# Side-chain mutations in a minibinder designed against a bacterial ester cyclase

Target ester cyclase sequence: MSNAQIVLDSIESIWNKGELDRIPEFYTEEFISYQGDHGLFDWPPGRDGLKQVVTTMRTAFPDYLEEPAIVFSEDDLVIVRQAISGTNTGDASFPATGKQMKVVDMMICRLKDGKLHEQWGLTDNYAMLIQLGMLEPLV

Starting minibinder sequence (83 residues): MSLEELLKKLSESGVSEASKKAILLIAEFIAEMVEMAREHGVPEEVIEAHAREILKKAREALPDLDEEAFEILEEFAEELLRQ

Predicted starting complex, target first:
């Protein structure tokens, strides 16, 4: 199985289906996420942080979906450009707005021994906040 | 600078294929982000801050890529932001 397919499978299993018990199948014990504060909350460290973020997003957006579009893979590097979408009908660490969002996301991953080891996230957080009505656009 | 012009500069610079492909993907992401943010009325100074954070994160994630490829990417982003 290619590194690209491993990353795509992790997105489907963990993010799209919420199969959190499978995190050890896809992520190393030493997994580190380098996610900046460009979204609705800070991303806590490690596998436990990943579990919390996935839970929060799938609670806020019960129809949460990541749709990969472009995948680049070379050696231990995988870059995925994708759409992230959902309808904010659930209360999580932020209240339900009833609004839909769909934004562009880029995930940069380094794999080790066939598992995700390091990850950088690049999400269009301003578009998300505007679409959810949490940030007014200036004209 | 268009994405086509970016690709030409990367090819002419002699950077590795990994550098060329990775930088093109990041450039496409930045271009889409800037376009979408402008369509939604996001202030230009906020767009610039976001683009600079993307560039910073890309460098942190990809330390093995050719420095010249990042310089070309930064030039692309600067020209895009001046539009």

The site lies mainly on the target's β-strands, where hydrophobic residues such as Ile70, Phe72, Ile79, Val104, Met106, Ile108 and Leu122 are accompanied by the charged Arg81. The binder covers it with helices 2 and 3, also reaching the target's helical Tyr126 and Ile130.

All structures and outcomes described here come from computation rather than measurement. Mutations are always in the binder, and each candidate is made from and compared with the baseline, the best design up to that point.

## p.Leu25Ala and p.Glu28Asp

Both mutations shorten side chains in helix 2. Leu25 rests against target Ile70, Phe72 and Ile79, while Glu28 forms a salt bridge with target Arg81. The candidate is inferior by the score and has no reliable placement on the target. Reduced hydrophobic coverage, a carboxylate with less reach, or both could be responsible.

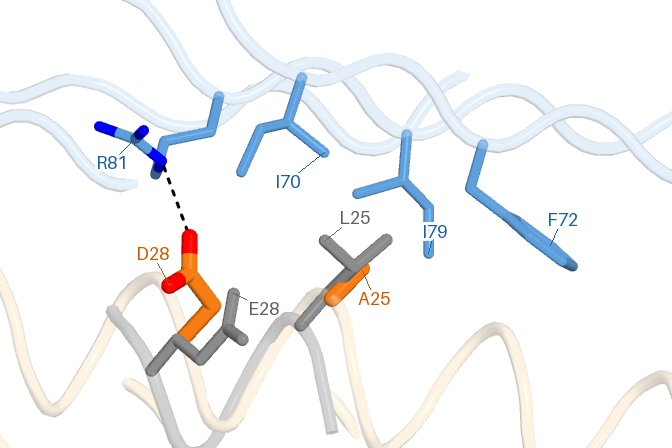
The p.Leu25Ala and p.Glu28Asp mutations (old side chains gray, new ones orange) near target Ile70, Phe72, Ile79 and Arg81 (blue). In every panel, a dashed line is a polar contact in that particular model; the text follows the consensus of the predictions, so the two can differ.

## p.His50Phe

His50, in helix 3, lies against target Tyr126. The calculation disfavors phenylalanine here and yields no dependable complex. Phenylalanine keeps an aromatic ring but cannot make histidine's hydrogen bonds, which may matter in this partly polar part of the site.

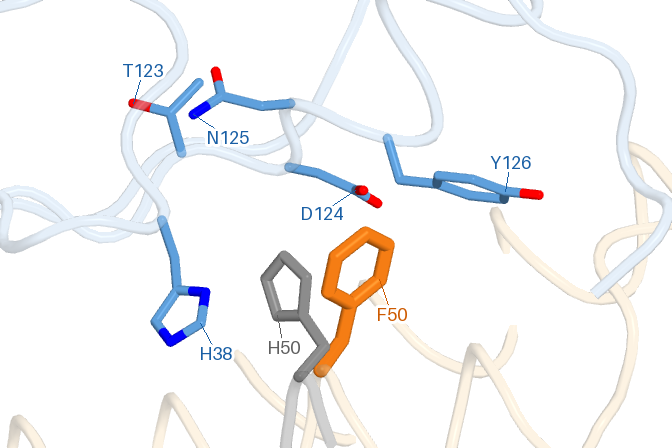
The p.His50Phe mutation with target His38, Asp124 and Tyr126.

## p.Phe29His and p.Leu65Val

Phe29, in helix 2, contacts target Val104, Asp105, Met106 and Leu122; the loop residue Leu65 has no persistent partner on the target. This candidate is superior by the score, and both mutations enter the baseline. His29 retains all four contacts and adds a hydrogen bond to the backbone of target Leu122, while Val65 remains outside the interface. A flat ring that also satisfies a backbone polar group is a plausible explanation, although the two mutations are not separated.

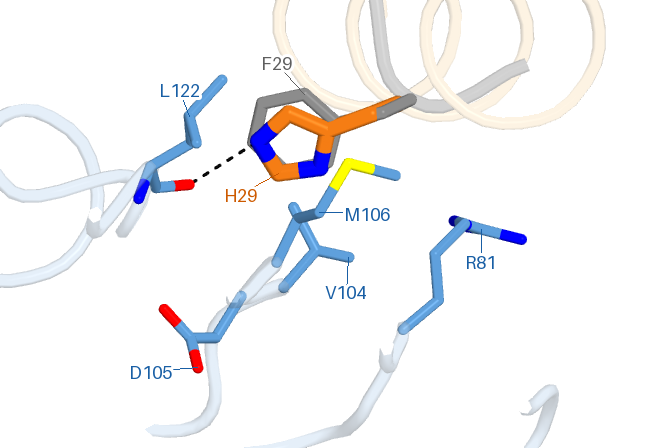
The p.Phe29His mutation with target Val104, Asp105, Met106 and Leu122.

## p.Glu28Tyr and p.Glu32Ala

These glutamates, one turn apart in helix 2, both form salt bridges with target Arg81, and Glu32 also touches target Val104. Replacing them is strongly disfavored by the calculation. The binding mode becomes uncertain, perhaps because neither new side chain can balance the arginine's charge.

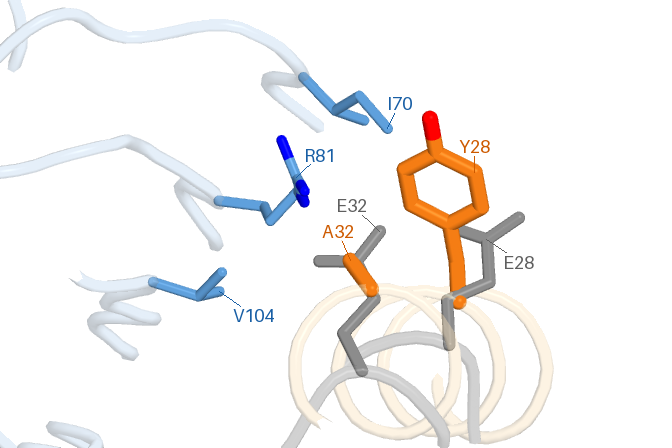
The p.Glu28Tyr and p.Glu32Ala mutations with target Ile70, Arg81 and Val104.

## p.Leu25Val and p.Glu28Tyr

Leu25 covers target Ile70, Phe72 and Ile79, and Glu28 pairs with target Arg81. By the score, the double mutant is far inferior. No trustworthy arrangement emerges. As in the first candidate, shortening residue 25 coincides with altering the salt bridge, so their costs cannot be told apart.

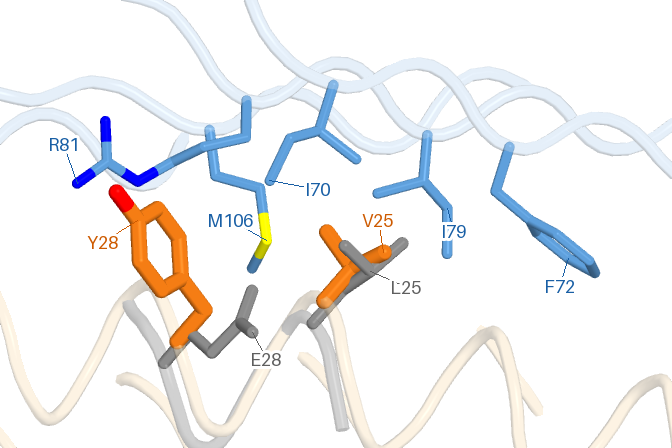
The p.Leu25Val and p.Glu28Tyr mutations with target Ile70, Phe72, Ile79 and Arg81.

## p.Glu53Gln and p.Ala61Val

In helix 3, Glu53 touches target His38. Ala61 sits against target Ile108 and Trp120, and its backbone hydrogen-bonds to target Arg110. The calculation strongly disfavors the pair and cannot place the binder with confidence. Either the lost charge or the added bulk might account for this.

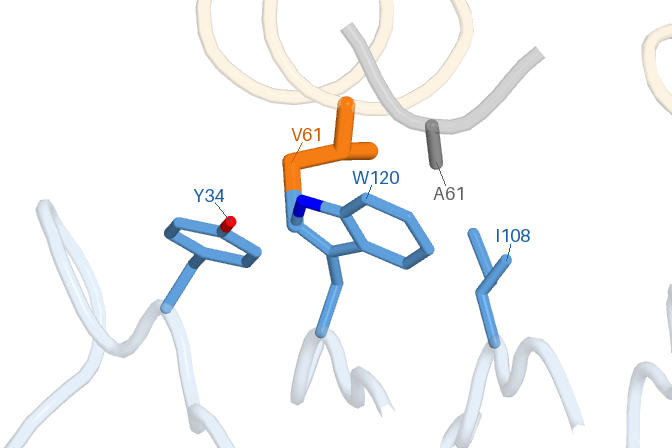
The p.Ala61Val mutation with target Tyr34, Ile108 and Trp120.

## p.Ala61Val

Here Glu53 is retained, and only the alanine facing target Ile108 and Trp120 changes. The single mutant is far inferior by the score, again without a reliable complex. Valine alone thus suffices for a large penalty. Its branched side chain probably crowds a space suited to a methyl group, and it is also less favorable in a helix.

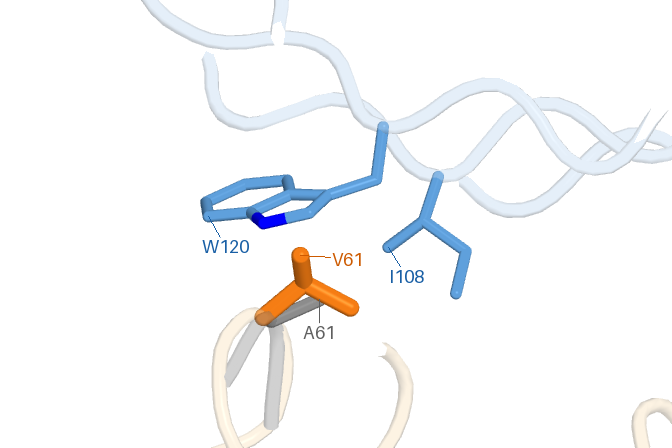
The p.Ala61Val variant laid onto the baseline's pose, with target Ile108 and Trp120.

## p.His29Gln

His29 contacts target Val104, Asp105, Met106 and Leu122 and hydrogen-bonds to the backbone of the last. Glutamine is heavily disfavored by the calculation, leaving the binder's position unresolved. Since an amide can also form hydrogen bonds, polarity alone appears insufficient; the ring's shape and rigidity probably matter.

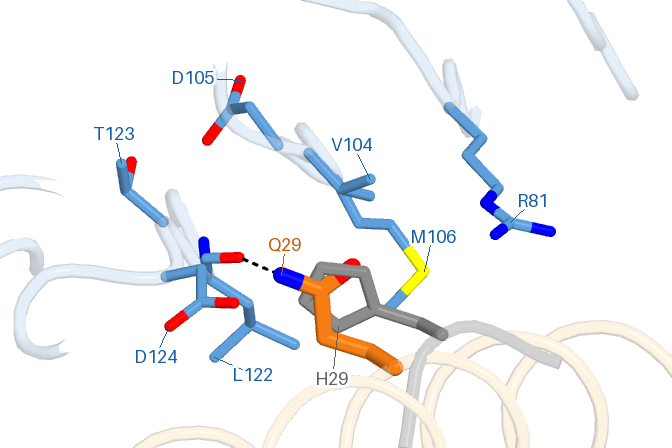
The p.His29Gln mutation with target Val104, Asp105, Met106 and Leu122.

## p.Lys21Tyr and p.Ile54Leu

Lys21, in helix 2, lies along target Phe72, and Ile54, in helix 3, meets target Leu122. The score marks this candidate as far inferior. With no dependable structure, contacts cannot show whether the new aromatic ring or the altered branching is at fault.

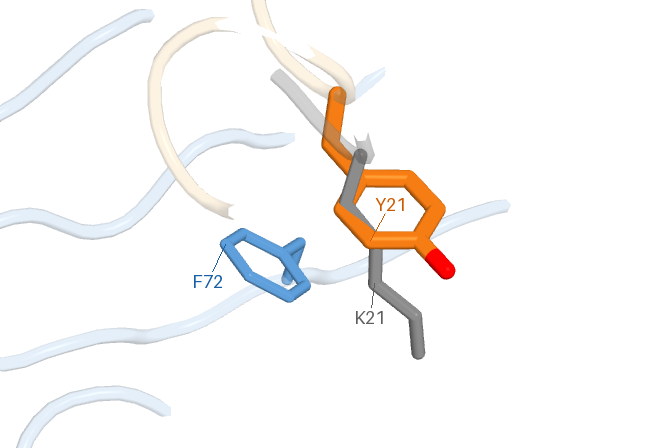
The p.Lys21Tyr mutation with target Phe72.

## p.Met33Ile and p.Ala37Ser

Both positions are in helix 2, where Met33 touches target Asp124 and Ala37 makes no lasting target contact. The calculation strongly favors this candidate, which becomes the baseline with both mutations. Ile33 keeps the Asp124 contact and adds target Val104, whereas Ser37 stays clear of the target. His29 loses its packing against target Leu122 but preserves the hydrogen bond. A compact, branched side chain may fit Val104 better than flexible methionine, though a contribution from Ser37 cannot be excluded.

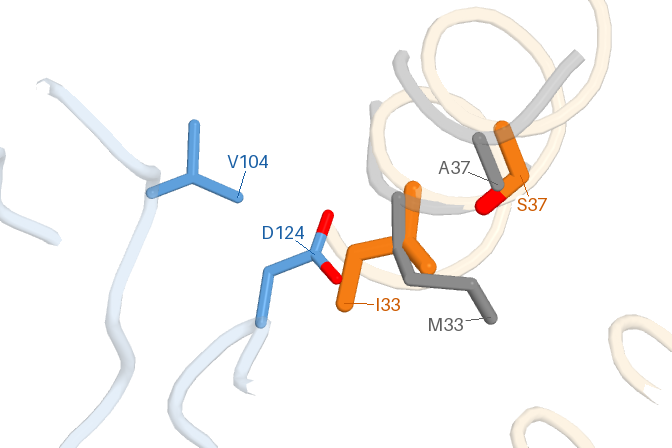
The p.Met33Ile and p.Ala37Ser mutations with target Val104 and Asp124.

## p.Glu28Tyr and p.His29Thr

Glu28 supplies a salt bridge to target Arg81, and His29 lies over target Val104, Asp105 and Met106 while bonding to the Leu122 backbone. The result is far inferior by the score. Tyr28 contacts target Ile70, and Thr29 contacts target Arg81 and Met106, but both polar interactions disappear. Binder Ile26 gains target Met106, while Leu25 loses target Phe72 and Glu32 loses target Val104. The new packing seems a poor exchange for the salt bridge and hydrogen bond.

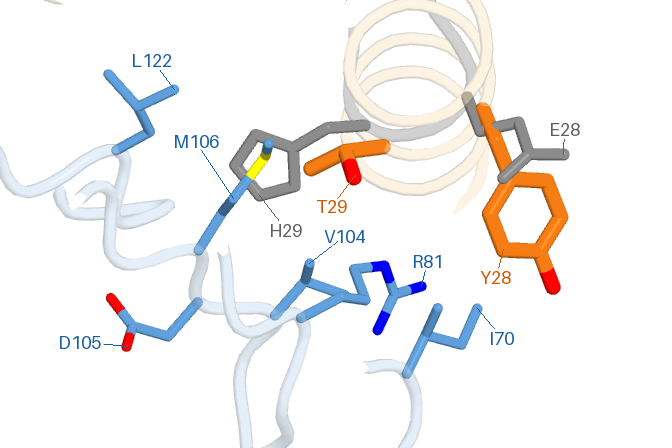
The p.His29Thr and p.Glu28Tyr mutations with target Ile70, Arg81, Met106 and Leu122.

## p.Ala22Tyr and p.Glu32Asn

Ala22, in helix 2, only grazes target Ile79; Glu32 pairs with target Arg81 and touches Val104. Together the mutations are strongly disfavored by the calculation. Tyr22 spreads over target Phe72, Leu77 and Ile79, but Asn32 makes only marginal contact with Arg81, and binder Ile33 loses target Val104. The missing salt bridge may outweigh the added coverage, or tyrosine may itself be too large.

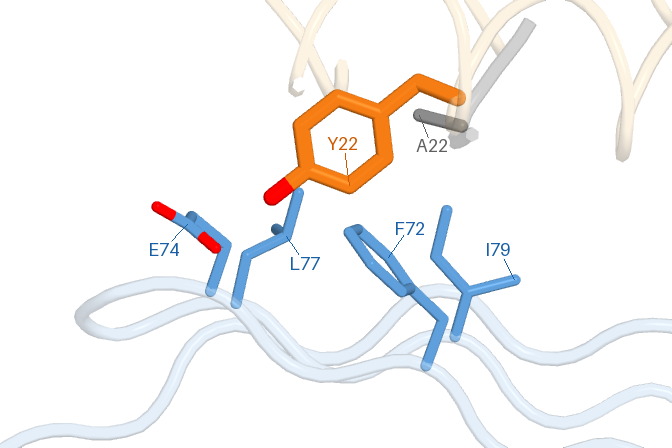
The p.Ala22Tyr mutation with target Phe72, Glu74, Leu77 and Ile79.

## p.Glu28Ala

This mutation removes just one of the two carboxylates paired with target Arg81. The candidate proves far inferior by the score. Ala28 scarcely reaches the arginine, and binder Leu25 loses target Ile70. Glu32 apparently cannot compensate, which supports a specific need for Glu28 and fits the earlier candidates carrying aspartate or tyrosine there.

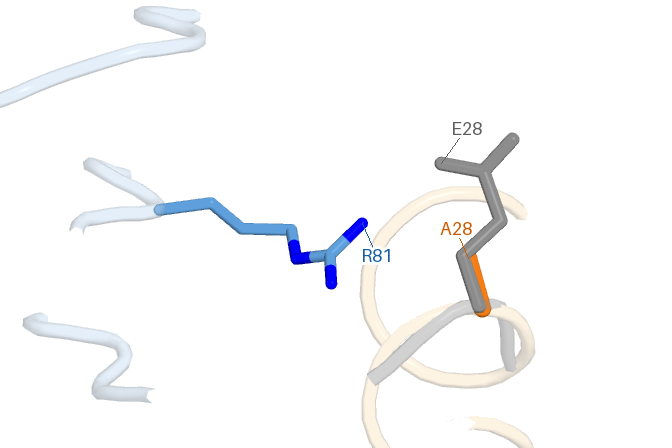
The p.Glu28Ala mutation with target Arg81.

## p.Lys21Phe and p.Ile54Phe

Aromatic rings replace Lys21, beside target Phe72, and Ile54, beside target Leu122. The calculation disfavors them by a wide margin and finds no convincing binding mode. Crowding is possible at either position, but no contacts are available to confirm it.

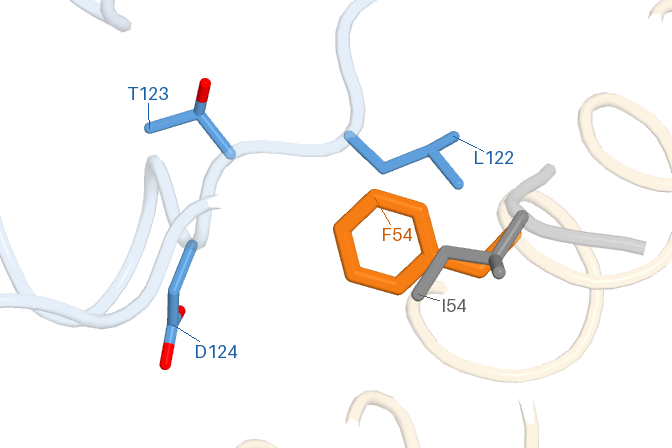
The p.Ile54Phe mutation with target Leu122, Thr123 and Asp124.

## p.His29Val

Valine replaces the histidine that spans target Val104 to Met106 and bonds to the Leu122 backbone. By the score it is markedly inferior, and the complex is poorly defined. Valine offers neither a ring nor a side-chain hydrogen bond. Taken with the phenylalanine, glutamine and threonine variants, this suggests that the position is best served by having both.

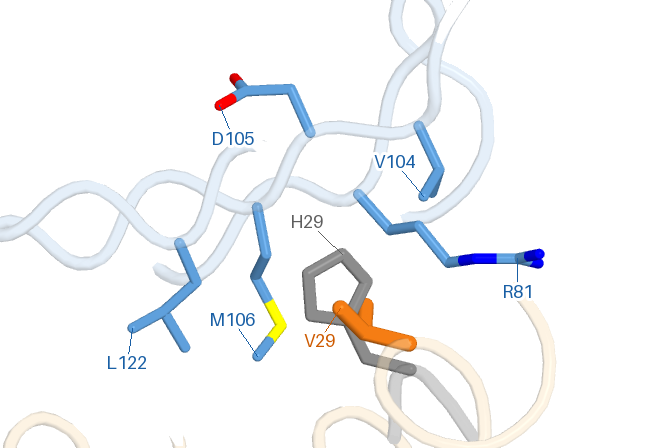
The p.His29Val mutation with target Val104, Asp105, Met106 and Leu122.

## p.Ala22Ile

Ala22 makes only glancing contact with target Ile79, and this time it changes alone. Isoleucine is favored by the calculation and is carried into the baseline. It nestles against target Phe72 and Ile79, and binder Leu62 gains target Ile108, although Ala18 loses target Glu74 and Leu25 loses target Ile79. A medium-sized aliphatic side chain probably fills hydrophobic space that alanine leaves open.

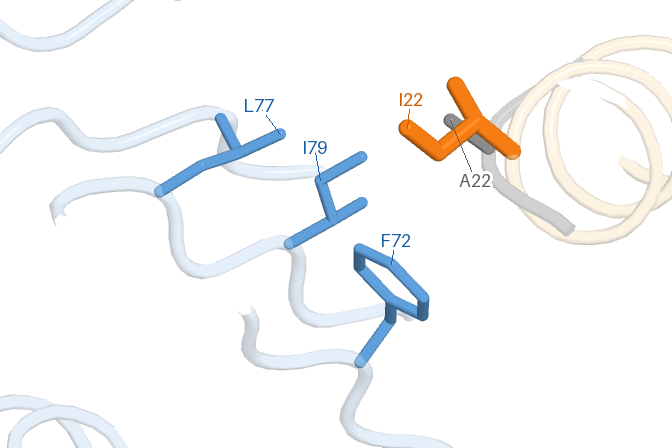
The p.Ala22Ile mutation with target Phe72, Leu77 and Ile79.

## p.Glu32Met

Glu32 combines a salt bridge to target Arg81 with packing against target Val104. The methionine candidate is inferior by the score. Met32 preserves the Val104 contact but not the salt bridge, suggesting that the charge contributes beyond the packing. The alanine and asparagine variants, each paired with another mutation, are consistent with this.

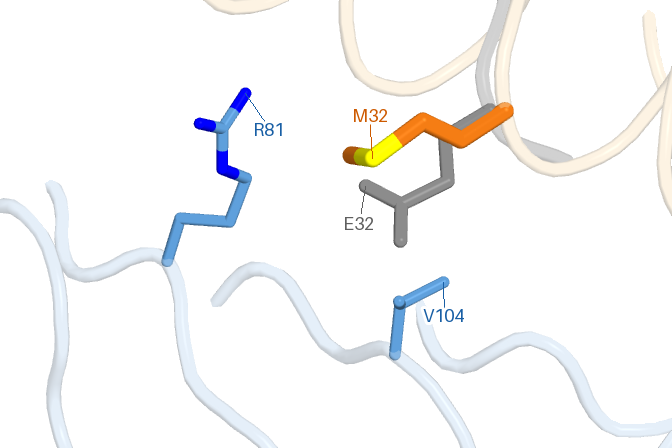
The p.Glu32Met mutation with target Arg81 and Val104.

## p.Ile54Gln and p.Leu62Phe

Ile54 contacts target Leu122, and Leu62, in the loop after helix 3, contacts target Leu77 and Ile108. The calculation strongly disfavors this combination. Gln54 keeps its contact and hydrogen-bonds to the backbone of target Thr123, while Phe62 adds target Ile79. Binder Ile22 trades target Phe72 for Leu77, Leu25 trades target Ile70 for Ile79 and Arg81, and His40 loses target Ile130. These shifts suggest that the new interactions come at the expense of the overall fit.

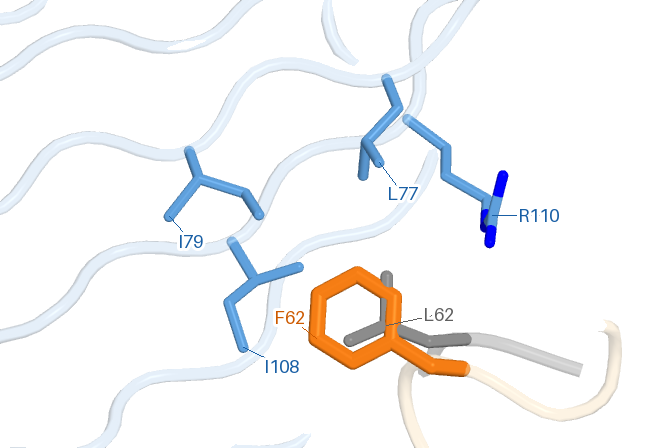
The p.Leu62Phe mutation with target Leu77, Ile79, Ile108 and Arg110.

## p.Met36Asn and p.Leu62Phe

Met36, in helix 2, has no stable target contact, while Leu62 lies against target Leu77 and Ile108. This candidate is inferior by the score. Asn36 only brushes target Val104 and Asp124. Phe62 again adds target Ile79, and binder Ile22 and Leu25 gain target Leu77 and Ile79, respectively. However, Leu25 loses target Ile70, Ile33 loses target Val104, and Lys57 loses its hydrogen bond to the backbone of target Gln35. The recurring shift hints that Phe62 displaces its neighbors, though it is never tested alone.

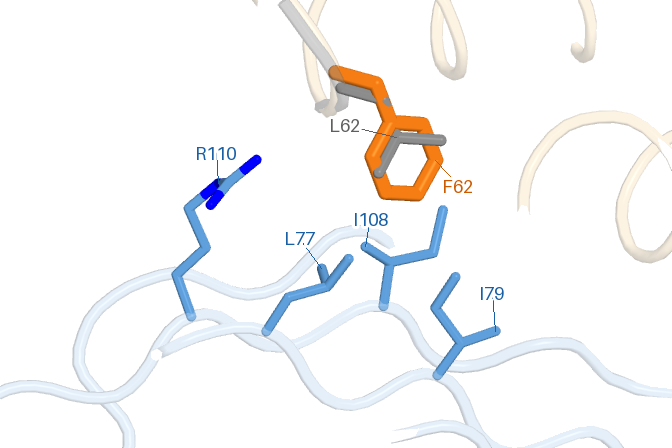
The p.Leu62Phe mutation with target Leu77, Ile79, Ile108 and Arg110.

## Final design

The best design carries p.Ala22Ile, p.Phe29His, p.Met33Ile, p.Ala37Ser and p.Leu65Val. It is far superior to the starting design by the score, and its interface is predicted with confidence.

Final minibinder sequence: MSLEELLKKLSESGVSEASKKIILLIAEHIAEIVEMSREHGVPEEVIEAHAREILKKAREALPDVDEEAFEILEEFAEELLRQ

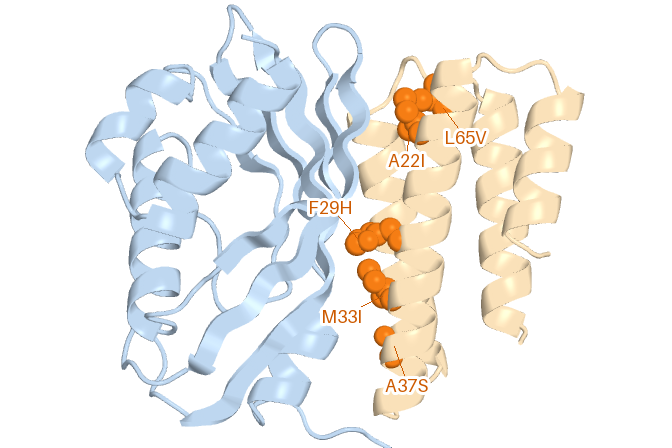
The whole final complex, with the target in pale blue, the binder in pale orange and the side chains that differ from the start as orange spheres.

## What the target asks of a binder

The predictions favor a helix 2 that combines aliphatic packing with precisely placed polar groups. Ile22 and Leu25 cover target Ile70, Phe72 and Ile79, while Ile26 meets target Met106 and Ile33 meets target Val104 and Asp124. Glutamates at binder positions 28 and 32 pair with target Arg81, and histidine at 29 provides both a flat ring and a hydrogen bond to the target's Leu122 backbone.

In helix 3, the predictions favor histidine over phenylalanine at position 50, beside target Tyr126, and a small alanine at 61, against target Ile108 and Trp120. Lys57 hydrogen-bonds to the backbone of target Gln35 and Gly121. Lys21, Leu25, Ile54 and Leu62 are reasonable to retain, though their replacements appear only in double mutants.

The calculations argue against removing either carboxylate, replacing His29 with a side chain that lacks a ring, or placing valine at 61. Every candidate that introduces phenylalanine or tyrosine is disfavored, even when it gains contacts, so close fit appears to serve predicted binding better than added bulk.